The target was a U-box domain-containing protein from Bdelloidea, represented by a sequence that may be one domain of it: MSSVDIQQYLICPLTLQLFNDPVTAEDGHTYERKAITEWITQHDTSPVTKKFLSINRLTPNCAIKDAVETFERQQAQRNIQSDVSIADANANG

The starting binder was a nanobody: EVQLVESGGGVVQPGRSLRLSCAASGFEIEFYAMHWVRQAPGKGLEWIGNIALLGTTNYNPSLKSLVTISRDDSTNTLYLQMNSLRAEDTAIYYCARGDVLLAYRYDDINYLDSWGKGTLVTVSS

The two are predicted to dock like this:
């Protein structure tokens, strides 16, 4: 399973940051809830399609939220393994 | 049709400040992530930062204290403010447009779909 393809949908297009509370809007795209809510107060159009968009129905995207949590867990494990290696080298040195 | 034109480069003394501009045409910058990237002589491309659709900025941690990105949606212009310039800041500075549908990472320059020709900044006594 390639991690590159999975990582492409873990990032909110409005914030360019990893999702925390991903919701799918009526345009079919997933956004950070706070970001799309703020966007619509300033624009009445989708940031992606540029057509009218309301936020009356925002559906939590649990699959993306779970994927983000899995990604973060894997990154934390890689960072812990790297940190242990650096700490071991420092302790031995 | 999509065009990005940087300006404001030139020769500046160390310690001074400089503001670069990027005039965009053919699209509305408020609907895209806009990025600044630089290339020092003999070096690879270095991502400086971006400004996302709602004005959220993300910066290269090594440059965060030296730069500020802003934009003016009414003039369709992106700005880079650089402070306390040093000789190592000598580079060609590019603005670039990010595709919101390819938002893999905020600093991944491989997914920037339109680039300006760049403006040269030389920090020299």
């Amino acid at each position: 399973m390639s991690s590159v393809d999975i990582q492409q949908y873990l990032i909110c297009p409005l914030t360019l940051q990893l999702f925390n509370d991903p919701v799918t809007a009526e345009d079919g795209h997933t956004y950070e809830r706070k970001a799309i809510t703020e966007w619509i107060t300033q624009h009445d159009t989708s940031p992606v399609t540029k057509k009218f968009l309301s936020i009356n129905r925002l559906t939590p995207n649990c699959a993306i939220k779970d994927a983000v949590e899995t990604f973060e867990r894997q990154q934390a494990q890689r960072n812990i393994q790297s940190d242990v290696s650096i700490a071991d080298a420092n302790a031995n040195g | 049709e999509v065009q990005l034109v940087e300006s404001g480069g030139g020769v500046v003394q160390p310690g001074r400040s400089l503001r670069l501009s990027c005039a965009a045409s053919g699209f509305e910058i408020e609907f895209y992530a806009m990025h600044w990237v630089r290339q020092a002589p003999g070096k690879g491309l270095e991502w400086i930062g971006n400004i996302a659709l709602l004005g959220t900025t993300n910066y290269n941690p090594s440059l965060k204290s030296l730069v500020t990105i802003s934009r003016d949606d009414s003039t369709n212009t992106l700005y880079l403010q650089m402070n306390s310039l040093r000789a190592e800041d000598t580079a060609i500075y590019y603005c670039a447009r990010g595709d919101v549908l390819l938002a893999y990472r905020y600093d991944d320059i491989n997914y920037l779909d339109s680039w300006g020709k760049g403006t040269l900044v030389t920090v020299s006594s």

The site comprised the target's helical residues Gln8, Ala35, Glu38, Trp39 and His43, the strand residue His29, and loop residues from Pro13 to Leu16 and from Thr45 to Lys50. It mixed nonpolar side chains with polar and charged ones, and the nanobody met it with all three binding loops, CDR1, CDR2 and CDR3. Residues were numbered sequentially along each chain, without an antibody scheme. Nothing was measured: the structures were computed, and every statement about binding was a prediction drawn from a modelled interface.

Tyrosine in place of Phe31, in the binder's CDR1, left predicted binding unchanged. The phenylalanine had rested against the target's Trp39, His43, Pro47 and Lys50, whereas the tyrosine kept only Trp39 and Lys50. Its hydroxyl formed no hydrogen bond with the target, and the starting design was retained.

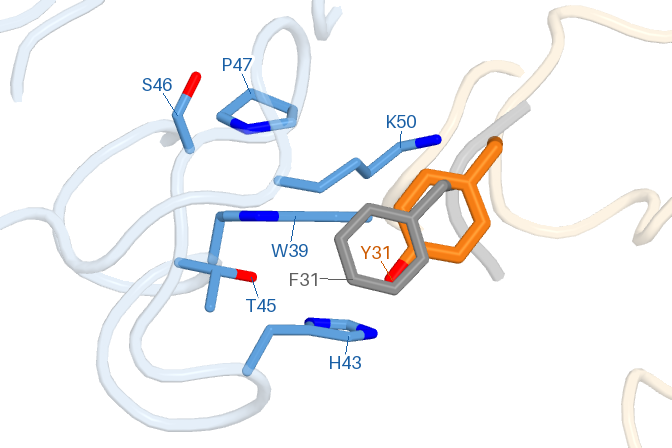
Tyrosine (orange) in place of Phe31 (gray), with target residues including Trp39, His43, Pro47 and Lys50 in blue. Each close-up shows one of several predicted models, with close polar atoms joined by dashes; a bond that most other predictions lack is treated as absent in the text.

Serine in place of Phe31 also made no appreciable difference to predicted binding. The ring's packing disappeared, as did a contact between the binder's Tyr106 and the target's Leu16. A backbone hydrogen bond to the target's Lys50 appeared and may have compensated, but the change was not kept.

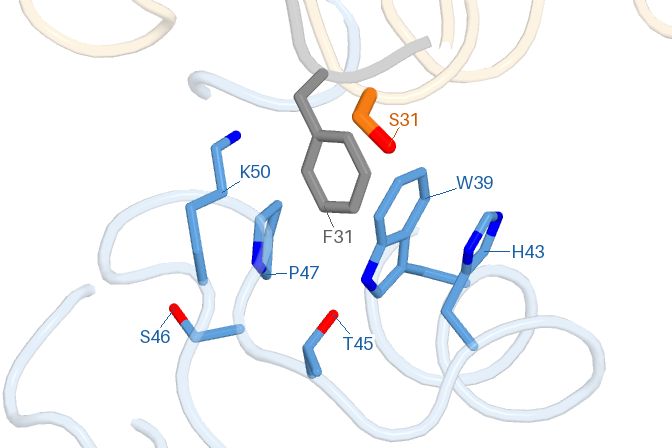
Serine in place of Phe31, beside the target's Trp39, His43, Pro47 and Lys50.

With leucine in place of Ala52, in CDR2, the modelled interaction got stronger. Both side chains touched the target's Thr15 and Leu16, but the larger leucine probably covered their nonpolar surfaces more fully. The binder's Leu53 also gained a contact with the target's Pro47, and its Ala103 with the target's Leu16. This variant became the best design so far.

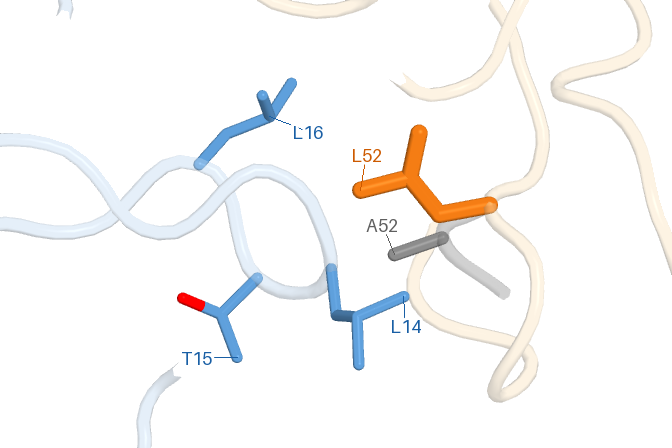
Leucine in place of Ala52, beside the target's Leu14, Thr15 and Leu16.

Asparagine in place of Leu52 was predicted to weaken binding greatly. The leucine had lain against the target's Thr15 and Leu16, but the variant could not be placed reliably, so its contacts were unknown. Asparagine is close to leucine in size, which suggested that a polar amide was poorly suited to this patch. Leu52 stayed.

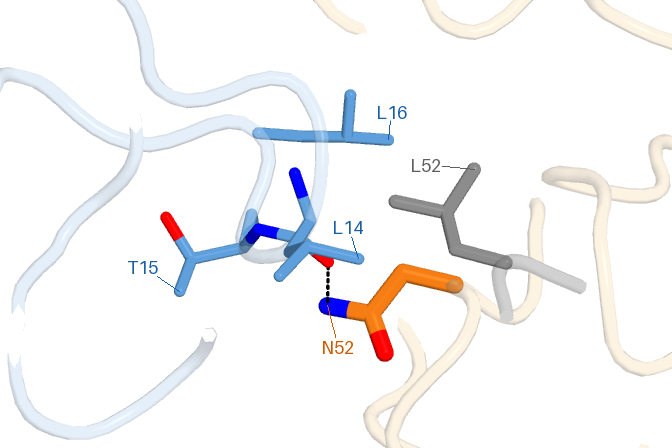
Asparagine in place of Leu52, with the target's Leu14, Thr15 and Leu16.

Valine in place of Leu53, the next CDR2 residue, sharply reduced predicted binding and was discarded. The leucine had contacted the target's Leu14, Trp39 and Pro47, and no dependable arrangement of the complex emerged without it. Valine is also hydrophobic, but it is shorter and branches nearer the backbone, so it may have been unable to span these residues.

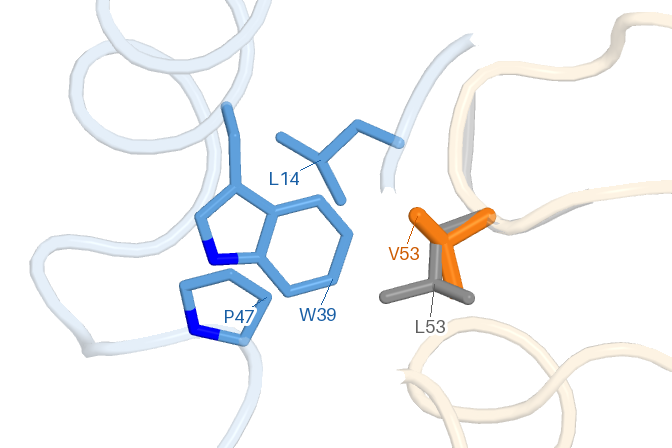
Valine in place of Leu53, laid onto the earlier design's pose beside the target's Leu14, Trp39 and Pro47.

The variant with histidine in place of Leu54 was predicted to bind far worse. This CDR2 leucine had sat on the target's helix at Ala35, Glu38 and Trp39, while the variant's position on the target was uncertain. A rigid, polar ring plausibly fitted that surface less well than an aliphatic chain, and the leucine was kept.

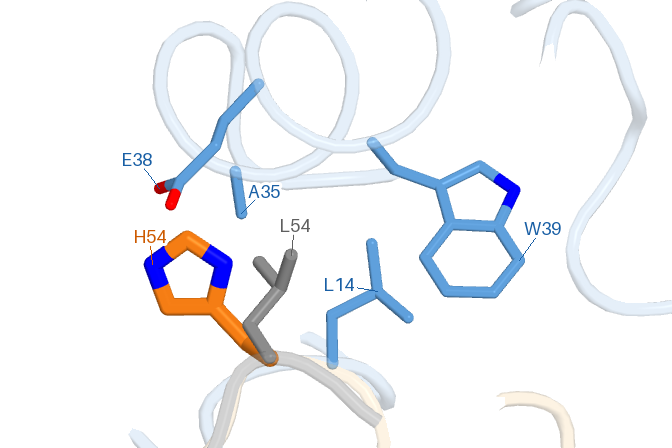
Histidine in place of Leu54, laid onto the earlier design's pose beside the target's Leu14, Ala35, Glu38 and Trp39.

Tyrosine in place of Phe31, now in the design carrying Leu52, was predicted to strengthen binding greatly. Here the phenylalanine had touched the target's Trp39, His43 and Lys50; the tyrosine lay against Trp39, Pro47 and Lys50 and formed a hydrogen bond to Thr45. The binder's Tyr32 gained a hydrogen bond to the target's Lys50 and its Leu54 reached the target's Leu14, although its Glu30 lost a hydrogen bond to the target's His43. Since the same change had been neutral alongside Ala52, Leu52 may have seated the binder so that the hydroxyl could find a partner. This variant became the best design so far.

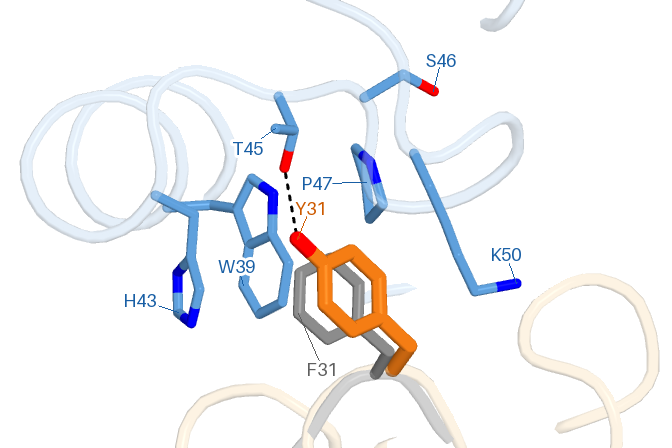
Tyrosine in place of Phe31, among the target's Trp39, His43, Thr45, Pro47 and Lys50.

Methionine in place of Leu53 was predicted to impair binding and was not adopted. In this design the leucine contacted the target's Leu14 and Trp39, and methionine added Pro47. However, the binder shifted, separating its Val100 and Leu101 from the target's Val48 and His29, respectively, and breaking the hydrogen bond from its Tyr32 to the target's Lys50. The longer chain seemed to gain a local contact at the expense of the wider fit.

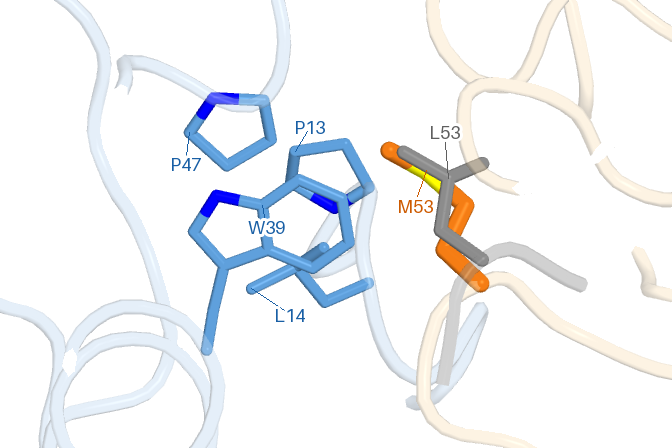
Methionine in place of Leu53, with the target's Pro13, Leu14, Trp39 and Pro47.

With asparagine in place of Tyr31, the modelled interaction got much weaker. Asparagine still touched the target's Trp39 and made a backbone hydrogen bond to Lys50, but it lost the packing against Pro47 and Lys50 and the bond to Thr45. The binder's Tyr32 also lost its bond to the target's Lys50, and its Leu54 left the target's Leu14. A short polar group apparently could not replace a hydroxyl carried on a ring, and Tyr31 remained.

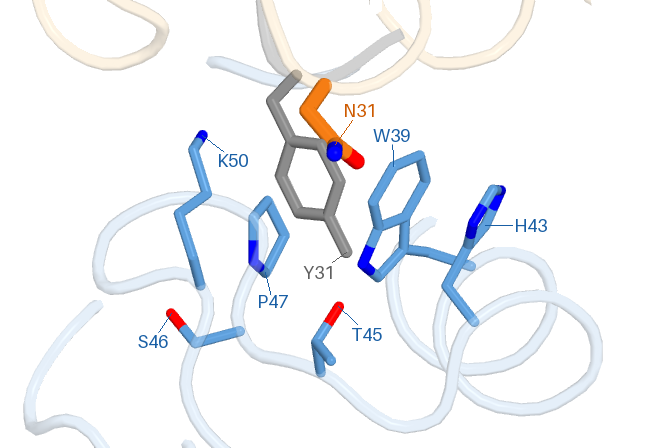
Asparagine in place of Tyr31, beside the target's Trp39, Thr45, Pro47 and Lys50.

Lysine in place of Glu30, in CDR1, reduced predicted binding and was set aside. The glutamate had only grazed the target's Trp39 and His43. Lysine settled against His43, but the binder's Tyr32 no longer bonded to the target's Lys50, and its Leu54 lost the target's Leu14. Reversing the charge may have disturbed how the neighboring residues sat.

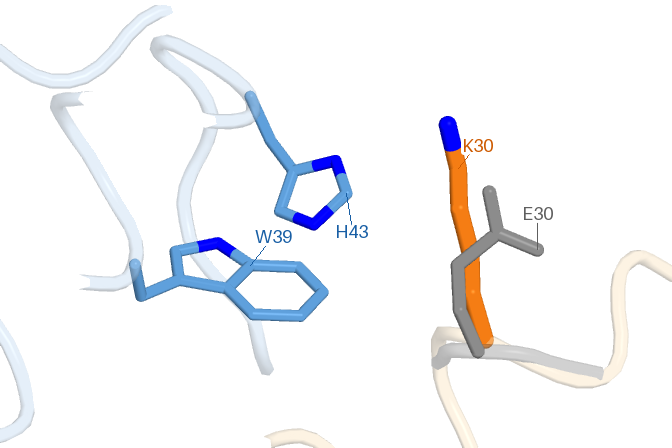
Lysine in place of Glu30, near the target's Trp39 and His43.

Glutamine in place of Asp107, in CDR3, left the modelled interaction about as strong as before and was not retained. The aspartate had brushed the target's Ser2, and glutamine made no lasting contact, suggesting that this charge mattered little. A new contact between the binder's Leu101 and the target's Pro13 brought no evident benefit.

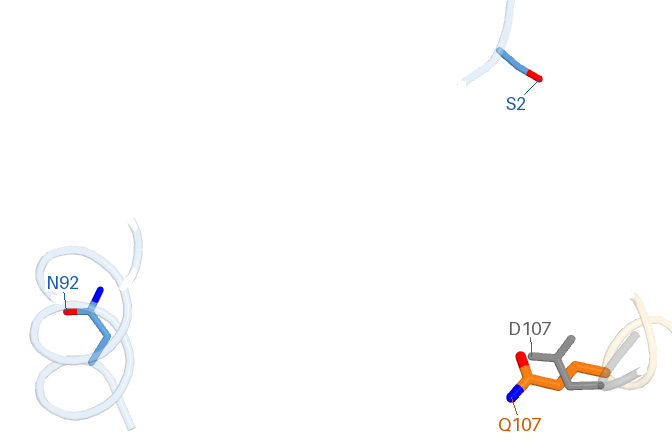
Glutamine in place of Asp107, with the target's Ser2 and Asn92.

Threonine in place of Tyr31 was predicted to impair binding severely and was rejected. Like asparagine, it touched the target's Trp39 and made a backbone hydrogen bond to Lys50, without reaching Thr45 or Pro47. The binder's Tyr32 lost its bond to the target's Lys50, while its Leu101 exchanged the target's His29 for Pro13. A hydroxyl so near the backbone presumably lacked tyrosine's reach.

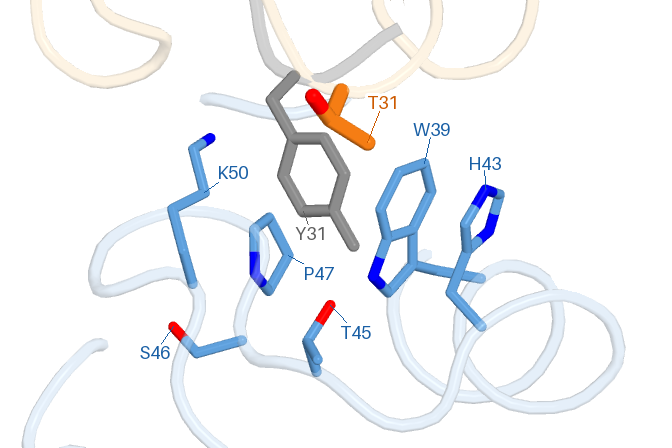
Threonine in place of Tyr31, beside the target's Trp39, Thr45, Pro47 and Lys50.

With valine in place of Ala33, in CDR1, predicted binding was improved. Neither residue made a consistent contact with the target, so the contacts did not explain the gain. Valine may have supported the binding loops from within the nanobody. The variant became the best design so far.

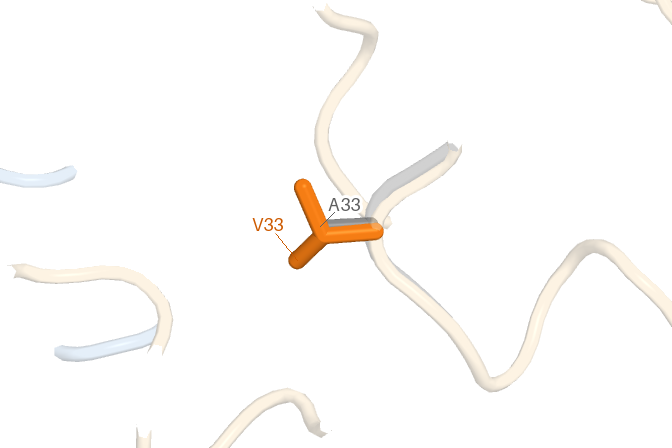
Valine in place of Ala33, with no target residue near enough to be drawn.

Phenylalanine in place of Asn58, in CDR2, was predicted neither to strengthen nor to weaken binding appreciably. The asparagine had made marginal contact with the target's Leu16, whereas the ring lay against Leu16, Asn92 and Gly93. The latter two ended the target chain and may have been too mobile to offer much. Asn58 was kept.

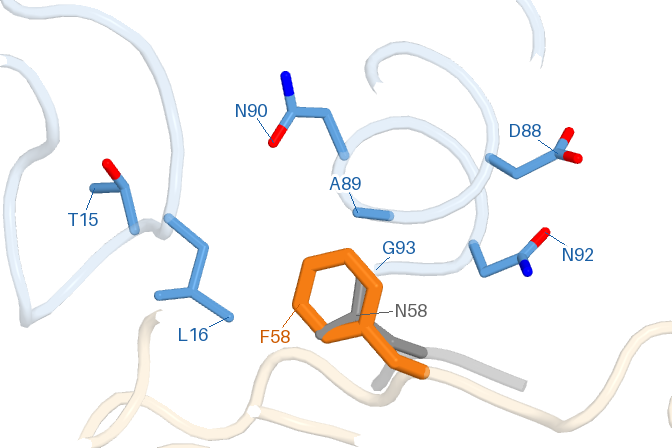
Phenylalanine in place of Asn58, with the target's Thr15, Leu16, Asn92 and Gly93.

Aspartate in place of Glu30 left predicted binding essentially unchanged and was not carried forward. Where glutamate had skimmed the target's Trp39 and His43, the shorter acid formed a hydrogen bond to His43, which the binder's Tyr31 now touched too. Preserving the negative charge may explain why aspartate was tolerated when lysine was not.

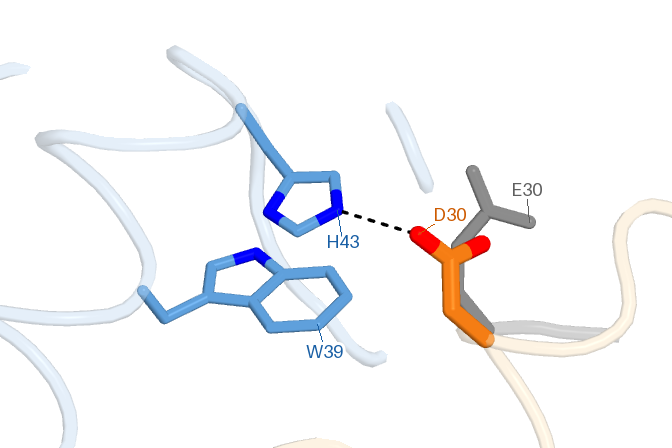
Aspartate in place of Glu30, near the target's Trp39 and His43.

The variant with methionine in place of Tyr104, in CDR3, was predicted to bind about as well as the best design so far. Tyrosine had both packed against and hydrogen-bonded to the target's Gln8; methionine gave up the bond but touched Gln7, Gln8 and Ile11. Broader packing seemed to balance the polar loss, and Tyr104 stayed.

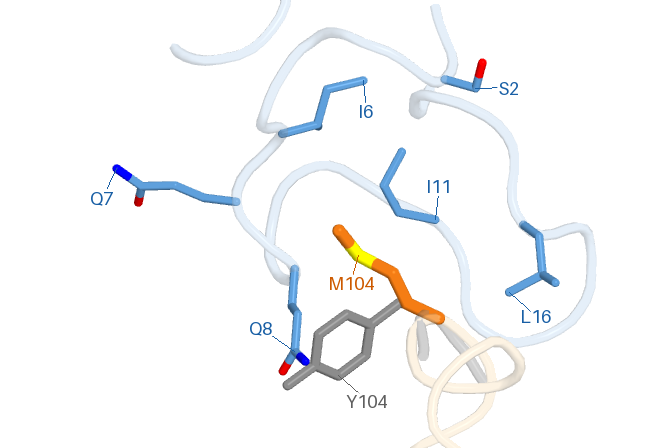
Methionine in place of Tyr104, beside the target's Gln7, Gln8 and Ile11.

With phenylalanine in place of Tyr31, the modelled interaction got weaker. The ring still met the target's Trp39 and Lys50, but the bond to Thr45 and the contact with Pro47 were gone. The binder's Tyr32 lost its bond to the target's Lys50, while its Glu30 came to rest on the target's His43. Because only the hydroxyl had been removed, that group appeared to help anchor CDR1, and the tyrosine was retained.

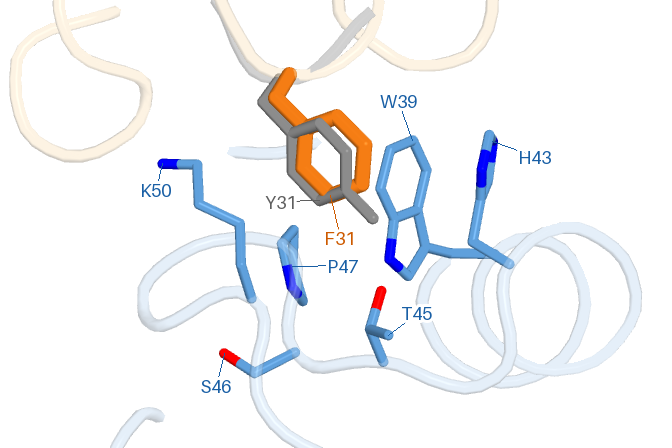
Phenylalanine in place of Tyr31, among the target's Trp39, His43, Thr45, Pro47 and Lys50.

Glycine in place of Asp107 had no clear effect on predicted binding and was not kept. Neither residue engaged the target persistently. As with glutamine, the result suggested that this CDR3 side chain contributed little to the interface.

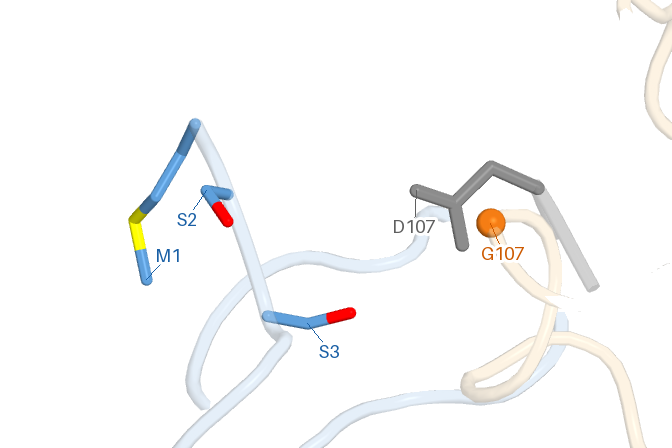
Glycine in place of Asp107, near the target's Met1, Ser2 and Ser3.

The best design overall carried Tyr31, Val33 and Leu52, had a confidently modelled interface, and was predicted to bind far better than the start. Its sequence was: EVQLVESGGGVVQPGRSLRLSCAASGFEIEYYVMHWVRQAPGKGLEWIGNILLLGTTNYNPSLKSLVTISRDDSTNTLYLQMNSLRAEDTAIYYCARGDVLLAYRYDDINYLDSWGKGTLVTVSS

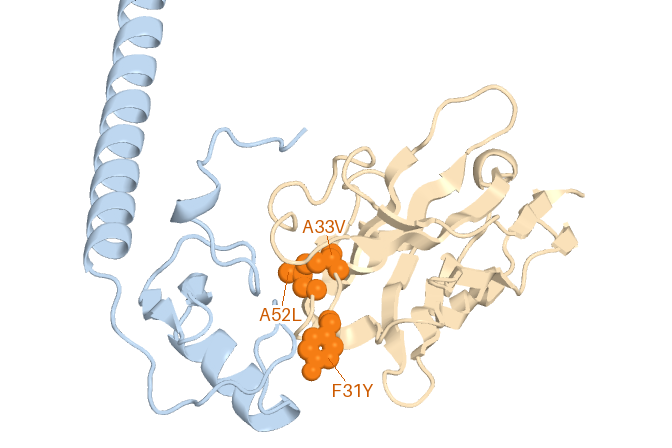
The whole final complex, with the target in pale blue, the binder in pale orange, and the side chains that differ from the start as orange spheres.

Taken together, the predictions favored a binder with leucines at positions 52, 53 and 54, covering the target's loop from Leu14 to Leu16 and its helix around Trp39. With Leu52 present, they favored tyrosine at 31, its ring against the target's Trp39, Pro47 and Lys50 and its hydroxyl within reach of Thr45. Valine was preferred to alanine at 33, despite lacking steady target contact. The binder's Tyr32 added a hydrogen bond to the target's Lys50, and CDR3 covered the target's Gln8, Pro13, Leu16, His29 and Val48. The changes tried at binder positions 58, 104 and 107 were tolerated without predicted gain. The predictions disfavored asparagine at 52, histidine at 54, the shorter valine or longer methionine at 53, lysine in place of an acid at 30, and, once Tyr31 was engaged, the loss of its hydroxyl or its ring.